Designing a minibinder against deoxycytidine deaminase, worked one candidate at a time

Target, deoxycytidine deaminase from Desulfomonile tiedjei (possibly a single domain of it): MICVLTGEKIASLTQGLISAKKQKGECSLDLTVRSISQIETAGTLDFGGSEYTEASVQELIPEKRDPQEPYGWWKLKPGKYLIAYNESIIPPSNTVIMIFPHQRLVAAGISHESTAVDKLDTSIRILMNIGPEGGAIKENARISRALVVVSEPE
Starting binder, a minibinder of 64 residues: DVVRIDAEMLKELYRQFIHKAKSYDELYELVRQYFKDNGLEGDKQLFSAVMEIMAALFYEYKNQ

The binder has a short strand near its start (around residues 3 to 5) followed by three helices. The strand lines up beside the target's first strand, with backbone hydrogen bonds from binder Val3 to target Val4 and from binder Ile5 to target Ile2; binder Asp1 pairs in the same way with target Thr6. Helix 3 does most of the remaining work. Its first half, around binder Gln45 to Ile53, faces the target loop Gly25 to Ser28, and its second half, from Ala56 onward, faces a patch that includes target Phe100, Gln103 and Val106. Every structure and every verdict on binding given here is the product of calculation, and none has been tested at the bench. Each candidate is compared with the template, meaning the best design so far, and it replaces the template only if it is predicted to be better.

What happens when two side chains are trimmed by one carbon each, with Ile5Val in the strand and Glu52Asp in helix 3, facing the loop?
Result: The candidate scores below the template, which stays. Binder Val5 keeps its backbone pairing with target Ile2. Glu52 rests against target Gly25, Glu26 and Cys27, and its side chain hydrogen-bonds to Ser28 and to the backbone of Glu26, Cys27 and Ser28. Asp52 keeps part of that network and adds a salt bridge with target Arg145, but loses contact with Gly25. The shorter acid perhaps fills the loop less well, though the contacts point both ways.

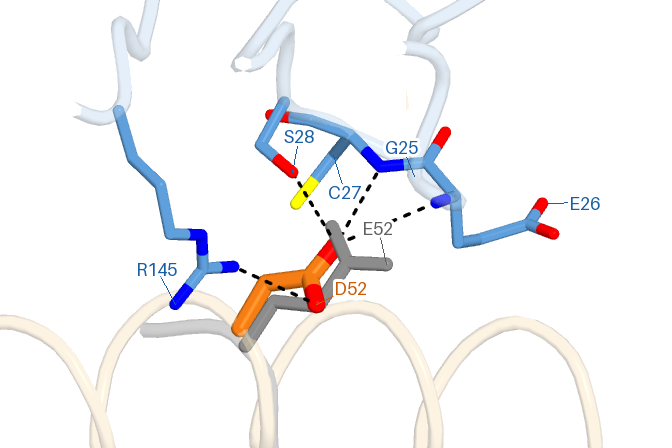
Close-up of Glu52Asp, old side chain gray and new one orange, with target Gly25, Glu26, Cys27, Ser28 and Arg145 in blue. Each close-up shows one of several predicted models, with close polar atoms joined by dashes; the text goes by what most predictions agree on, which may be fewer bonds.

What do Ala7Asp, at the start of helix 1, and Ala55Trp, in the second half of helix 3, do together?
Result: A predicted gain, and the candidate becomes the template. Ala7 only touches target Ile2; Asp7 keeps that contact and hydrogen-bonds through its side chain to the backbone of target Met1. Ala55 sits at the margin of target Gln103, whereas Trp55 covers Phe100, His102, Gln103 and Val106 and hydrogen-bonds to the backbone of Pro101. A large aromatic ring probably suits this largely nonpolar patch, but the two mutations are not tested apart.

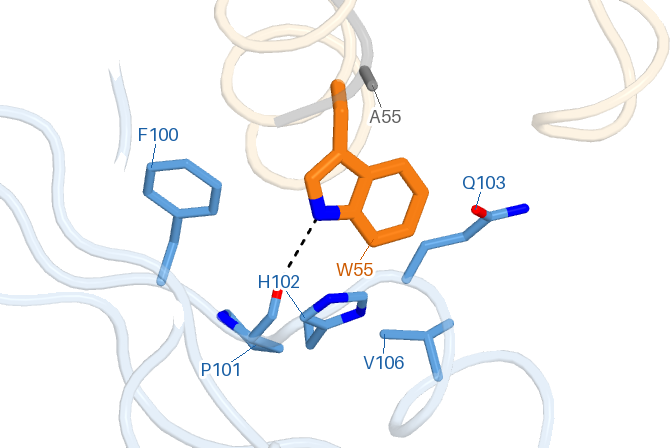
Close-up of Ala55Trp with target Phe100, Pro101, His102, Gln103 and Val106.

Does the strand tolerate a reversed charge and a smaller neighbor, as in Arg4Glu/Ile5Val?
Result: The candidate scores level with the template, which is kept. Glu4 lies against target Cys3 just as Arg4 does, and Val5 preserves the backbone pairing with target Ile2. Binder Leu10 also settles onto Ile2. With the pairing intact, it is plausible that these side chains matter little here.

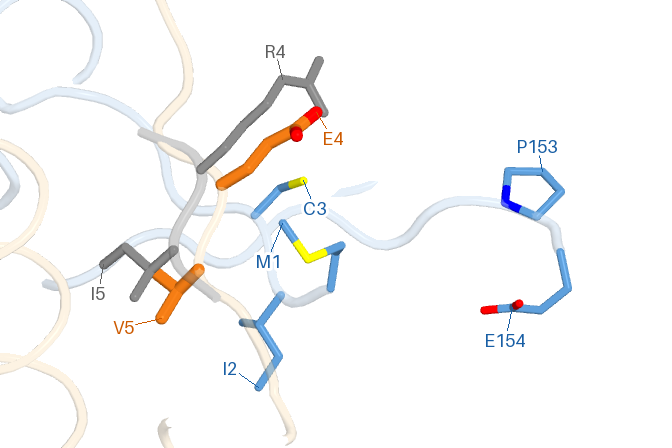
Close-up of Arg4Glu and Ile5Val with target Met1, Ile2, Cys3, Pro153 and Glu154.

How does the template respond to four mutations spread over the strand, the loop after it, and helices 2 and 3: Arg4Gly/Asp6Met/Asp25Glu/Tyr59Asn?
Result: It underperforms in silico by a wide margin, and the template stands. The prediction does not place this candidate reliably on the target, so no new contacts can be read. In the template, Arg4 touches target Cys3, Asp6 and Asp25 sit at the edge of the interface, and Tyr59 lies against Pro101 and Val106 while hydrogen-bonding to the backbone of His112. Asn59 is smaller and lacks the ring, which may hurt, but the cause cannot be assigned to any one mutation.

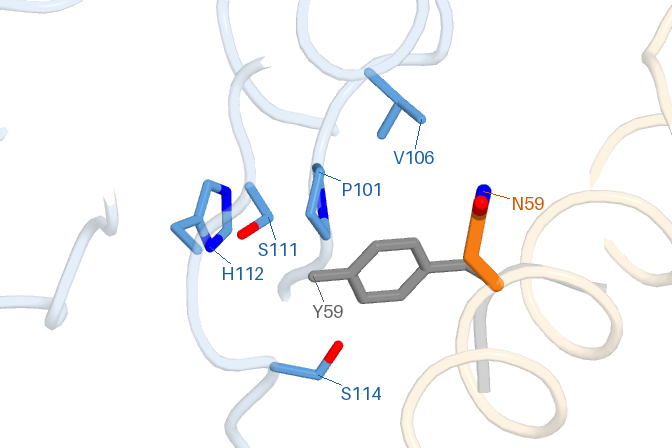
Close-up of Tyr59Asn, the variant laid onto the earlier design's pose, with target Pro101, Val106, Ser111, His112 and Ser114.

Can the first residue and helix 2 be changed through Asp1Ala/Tyr24His?
Result: This is a poorer predicted binder, so the template is unchanged. At the mutated positions little moves: Ala1 still pairs with target Thr6 through the backbone and touches Lys9, and His24 still lies against target Gln103. The visible loss is at binder Trp55, which gives up Phe100, Val106 and its hydrogen bond to the backbone of Pro101. Weaker seating of that ring may explain the drop, but which mutation disturbs it is unclear.

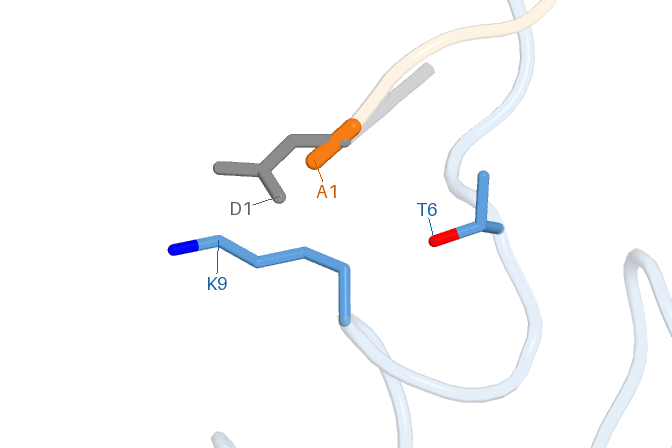
Close-up of Asp1Ala with target Thr6 and Lys9.

What follows from placing an acid in helix 1 and an aromatic ring near the loop, with Leu10Glu/Gln45Tyr?
Result: The candidate is predicted to diminish binding severely, and the template remains. Oddly, the contacts grow: Glu10 now rests on target Ile2, which Leu10 only grazes, and Tyr45 reaches Thr6 as well as Glu26. Binder Asp7, however, loses its contact with Ile2. A charged side chain beside nonpolar Ile2 is a likely burden, but the contact list alone does not account for so large a fall.

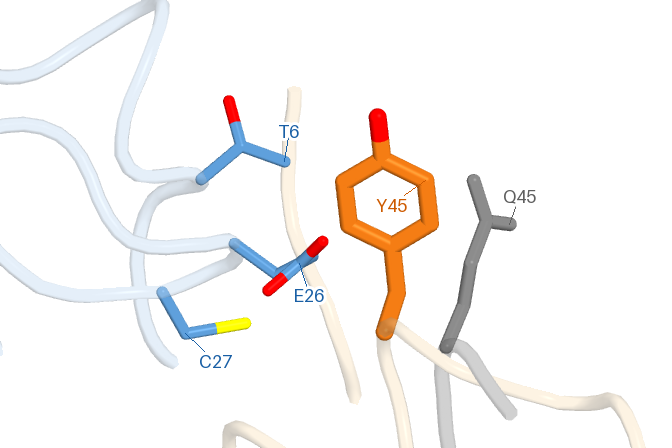
Close-up of Gln45Tyr with target Thr6, Glu26 and Cys27.

Is there room for larger side chains in helix 3, one facing the loop and one near its far end, as in Ala49Val/Glu60Trp?
Result: A predicted loss, so the template carries on. Val49 stays against target Cys27, as Ala49 does. Glu60 has a hydrogen bond to target Ser114, and Trp60 finds no lasting contact to replace it. That lost bond is the clearest change, yet the extra bulk at position 49 could contribute too.

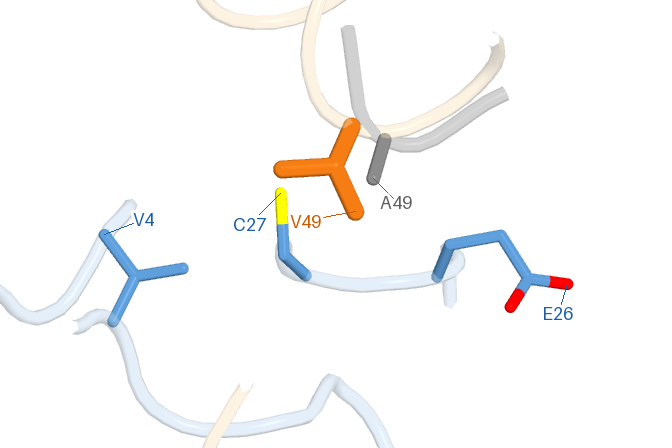
Close-up of Ala49Val with target Val4, Glu26 and Cys27.

How much depends on polar groups facing the loop, if both are removed by Gln45Leu/Glu52Ala?
Result: The candidate scores below the template, which is retained. In the template, Glu52 holds the loop through several hydrogen bonds and also forms a salt bridge with target Arg145. Ala52 touches only Leu147, and Leu45 slips to the margin of Glu26 and Cys27. Trp55 also loses Val106 and its bond to the Pro101 backbone. Alanine has no polar group with which to replace Glu52's bonds, which may explain part of the loss.

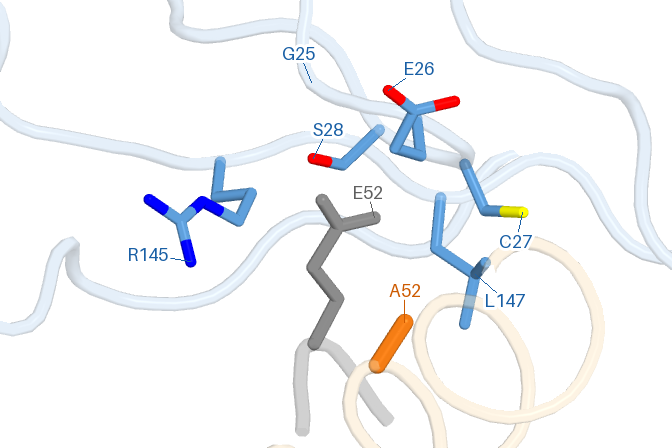
Close-up of Glu52Ala with target Gly25, Glu26, Cys27, Ser28, Arg145 and Leu147.

What if the acid in helix 1 is lengthened and a long basic side chain faces the loop, with Asp7Glu/Ala49Arg?
Result: It falls far below the template, which is not replaced. Arg49 keeps target Cys27 and gains a salt bridge with Glu26, an attractive contact on paper. Meanwhile Glu7 loses the hydrogen bond that Asp7 makes to the backbone of Met1, and Trp55 comes away from Phe100. Arginine is much larger than alanine and may crowd the close approach of helix 3, a cost that the new salt bridge would not repay.

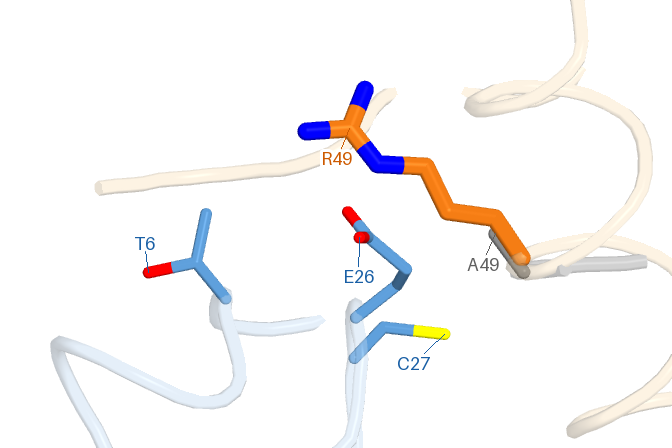
Close-up of Ala49Arg with target Thr6, Glu26 and Cys27.

What happens when the strand pair tried earlier returns with two helix 3 changes near the loop, as Arg4Glu/Ile5Val/Gln45Lys/Ser48Ala?
Result: The candidate outperforms the template in silico and takes its place. Glu4 and Val5 behave as before, touching target Cys3 and pairing with Ile2. Gln45 rests on target Glu26, while Lys45 hovers near Thr6, Glu26 and Cys27; Ala48 stays against Glu26, as Ser48 does. Since the strand pair alone scores level on this same template, the gain more likely comes with Gln45Lys and Ser48Ala, which are not separated. A positive lysine near negative Glu26 is a reasonable match.

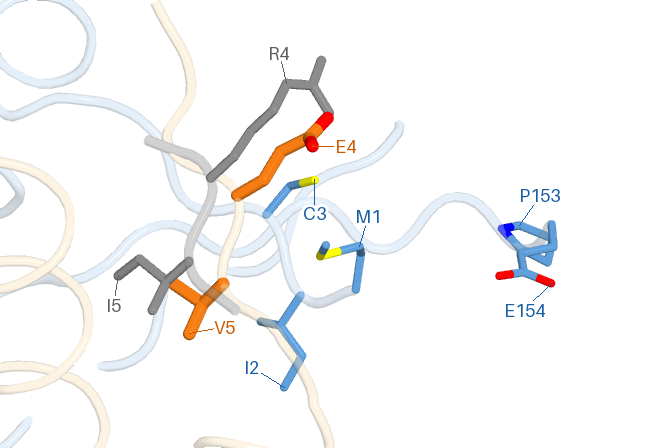
Close-up of Arg4Glu and Ile5Val with target Met1, Ile2, Cys3, Pro153 and Glu154.

Are those gains kept if several positions go back to their starting residues, through Glu4Arg/Val5Ile/Asp7Ala/Lys45Gln?
Result: No, this is a poorer predicted binder, and the template holds. Arg4 gains a salt bridge with target Glu152 and touches Met1, and Ile5 adds contact with Ile2. Against this, Ala7 cannot make Asp7's side-chain hydrogen bond to the Met1 backbone, Gln45 brings no positive charge to Glu26, and Trp55 loses Val106. The lost polar partners probably outweigh the gains in the strand, though the four mutations come as a set.

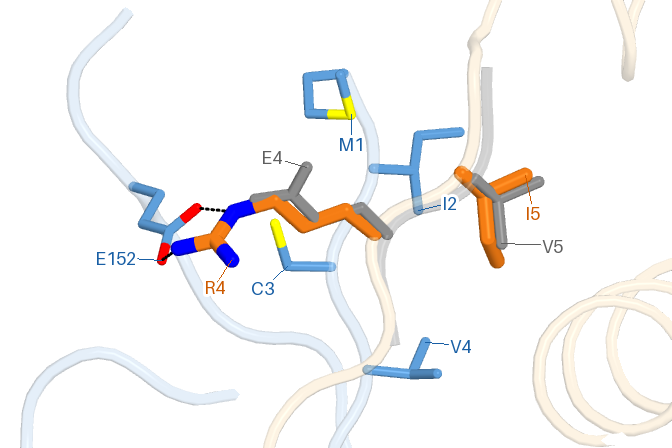
Close-up of Glu4Arg and Val5Ile with target Met1, Ile2, Cys3, Val4 and Glu152.

What do Glu52Asn, facing the loop, and Tyr59Leu, near the end of helix 3, bring?
Result: The pair is predicted to boost binding, and the candidate becomes the template. Asn52 gives up Glu52's salt bridge with target Arg145 and its contact with Ser28, keeping only Leu147. Tyr59 lies against Pro101 and Val106 and bonds to the backbone of His112; Leu59 trades these for Phe100 and Pro101. Glu60 also loses its bond to Ser114. A nonpolar leucine plausibly suits Phe100 and Pro101, but the share of each mutation is unknown, and polar contacts clearly fall in number.

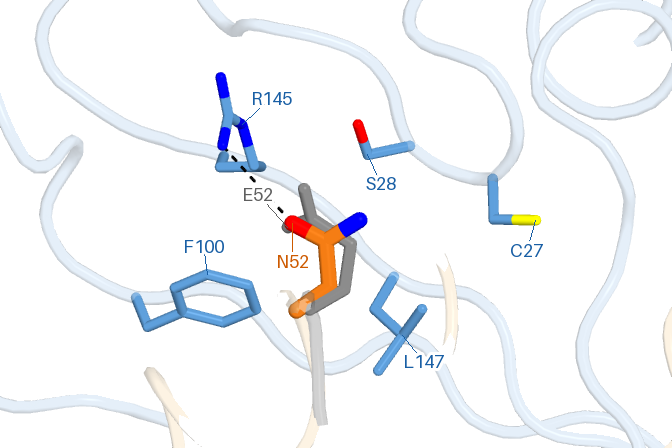
Close-up of Glu52Asn with target Cys27, Ser28, Phe100, Arg145 and Leu147.

Can four contact residues be swapped at once, in the strand and along helix 3, by Glu4Asp/Lys45Arg/Ala48His/Leu59Asn?
Result: A predicted loss; the template does not change. Asp4 keeps target Met1 but not Cys3. Arg45 retains the salt bridge with Glu26 yet rests on it less closely. His48 adds Gly25 and a side-chain hydrogen bond to the backbone of Cys27. Asn59 holds Pro101 and loses Phe100, where a polar side chain is likely a poorer partner than leucine. No single mutation can be blamed.

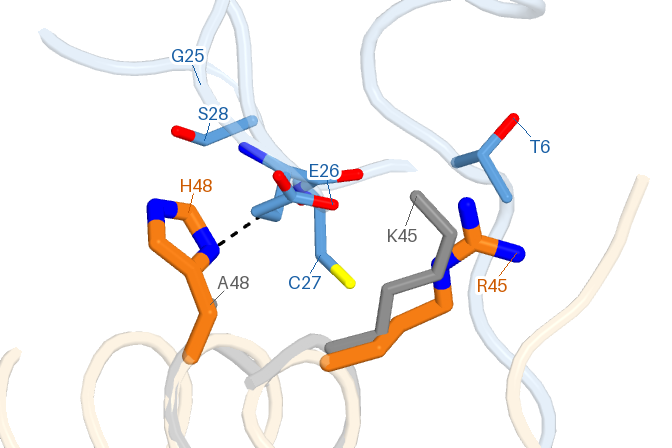
Close-up of Ala48His and Lys45Arg with target Thr6, Gly25, Glu26, Cys27 and Ser28.

What is the effect of Asp7Asn in helix 1 combined with Ala48Pro/Ile53Val/Ala56His in helix 3?
Result: The candidate scores far below the template, which is kept. Asn7 touches target Met1 and Ile2 but loses the hydrogen bond to the Met1 backbone. Pro48 loses Cys27, Lys45 loses its salt bridge with Glu26, and Val53 stays peripheral. His56 actually adds Met98 to the Phe100 contact. Proline tends to disturb a helix when placed within it, so Pro48 is a plausible source of trouble, though not an isolated one.

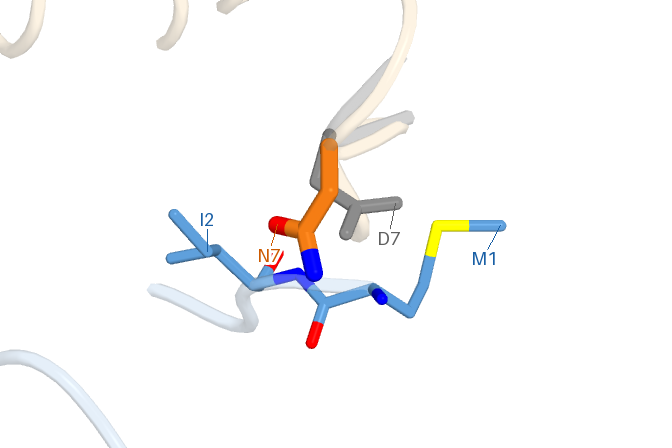
Close-up of Asp7Asn with target Met1 and Ile2.

How does the design fare with Asp7Glu in helix 1 and Ile53Glu/Leu59Tyr/Glu60Ala in helix 3?
Result: It underperforms in silico, leaving the template in place. This time Glu7 does keep the hydrogen bond to the backbone of Met1. Tyr59 recovers Val106 and the bond to the His112 backbone but gives up Phe100, and Ala60 has no lasting contact. Glu53 sits at the margin of target Val4, Leu147 and Val149, nonpolar neighbors that probably offer little to a charged side chain.

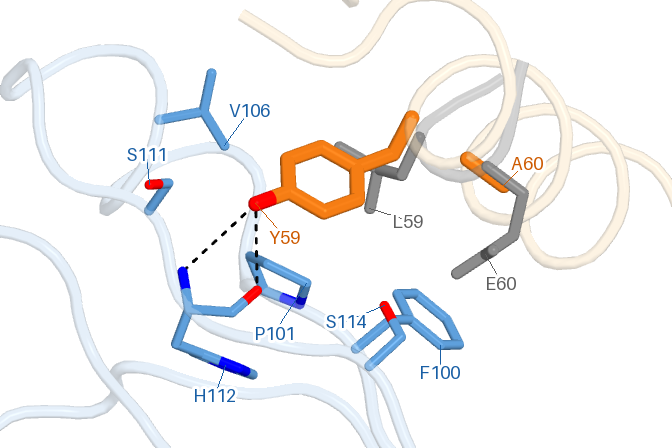
Close-up of Leu59Tyr and Glu60Ala with target Phe100, Pro101, Val106, Ser111, His112 and Ser114.

What if longer side chains enter the strand and the loop-facing side of helix 3, with Val5Arg/Asp6Ala/Ala48Lys/Asn52Met?
Result: The predicted loss is large, and the template stays. Again the model gives no trustworthy placement, so the new contacts are unknown. What is put at risk is clear from the template: Val5's backbone pairing with target Ile2, Ala48's contact with Glu26 and Cys27, and Asn52's with Leu147. Added bulk at position 48 may be one problem, but nothing here isolates it.

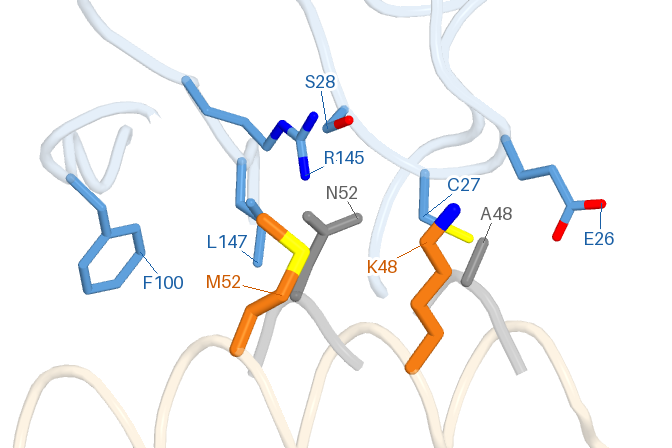
Close-up of Asn52Met and Ala48Lys with target Glu26, Cys27, Ser28, Phe100, Arg145 and Leu147.

Do Asp1Ser, at the first residue, and Lys44Arg, at the edge of helix 3, shift the balance?
Result: Hardly at all: the candidate matches the template, which is retained. Ser1 keeps the backbone pairing with target Thr6 and the contact with Lys9. Arg44 forms a salt bridge with Glu26, where Lys44 is only nearby. Lys45 already pairs with Glu26 in the template, so a second positive partner may add little.

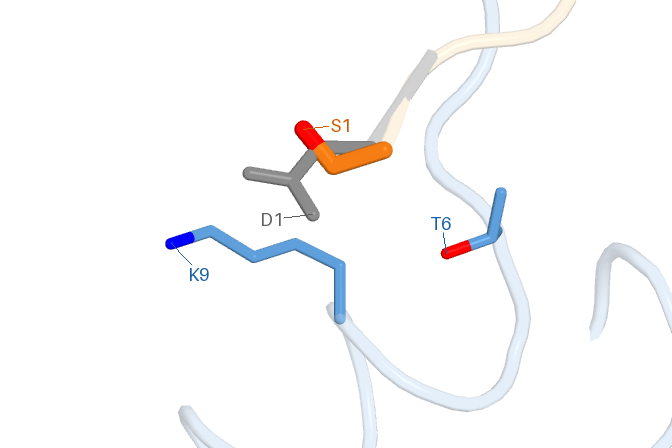
Close-up of Asp1Ser with target Thr6 and Lys9.

The best design overall is therefore the template set by Glu52Asn/Tyr59Leu. It differs from the start by Arg4Glu, Ile5Val, Ala7Asp, Gln45Lys, Ser48Ala, Glu52Asn, Ala55Trp and Tyr59Leu, and it is a far better predicted binder than the starting design.
Final binder: DVVEVDDEMLKELYRQFIHKAKSYDELYELVRQYFKDNGLEGDKKLFAAVMNIMWALFLEYKNQ

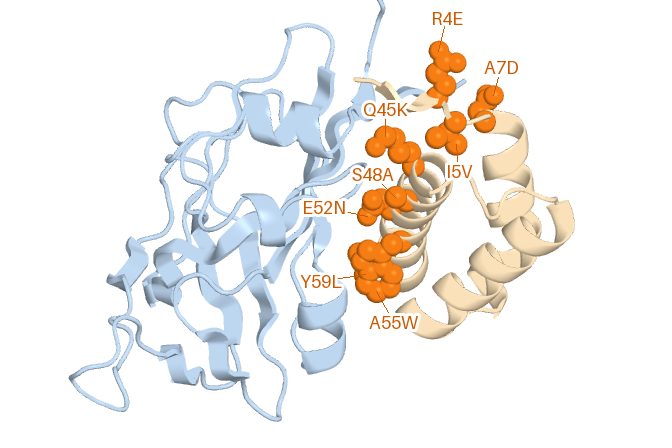
The whole final complex, target pale blue and binder pale orange, with the side chains that differ from the start shown as orange spheres.

What, then, does this target want from a binder? At its first strand, the predictions favor a partner strand whose backbone pairs with target Ile2 and Val4. Valine or isoleucine at binder position 5 keeps that pairing, and position 4 accepts glutamate or arginine at similar predicted strength when position 5 is valine. Aspartate at position 7 looks useful for reaching the Met1 backbone: alanine, asparagine and glutamate there all appear in losing candidates, though always with other mutations.

Around target Phe100, Pro101 and Val106, the predictions favor broad nonpolar cover, with tryptophan at position 55 and leucine at position 59. Asparagine at 59 appears only in losing sets. Tyrosine serves in earlier templates but loses when it returns in a group.

Facing the loop, a positive side chain at position 45 suits target Glu26, and small residues suit positions 48 and 49. Larger replacements at either, and proline at 48, all fall in losing candidates. Asparagine is the favored choice at 52, though its gain is shared with Leu59.

What to avoid is bulk where helix 3 runs close to the loop, charge beside nonpolar residues such as Ile2, and faith in contact counts. A new salt bridge accompanies a large predicted loss in one candidate and no change in another, while the best design makes fewer polar contacts at position 52 than the start does. Fit appears to matter more than the number of bonds.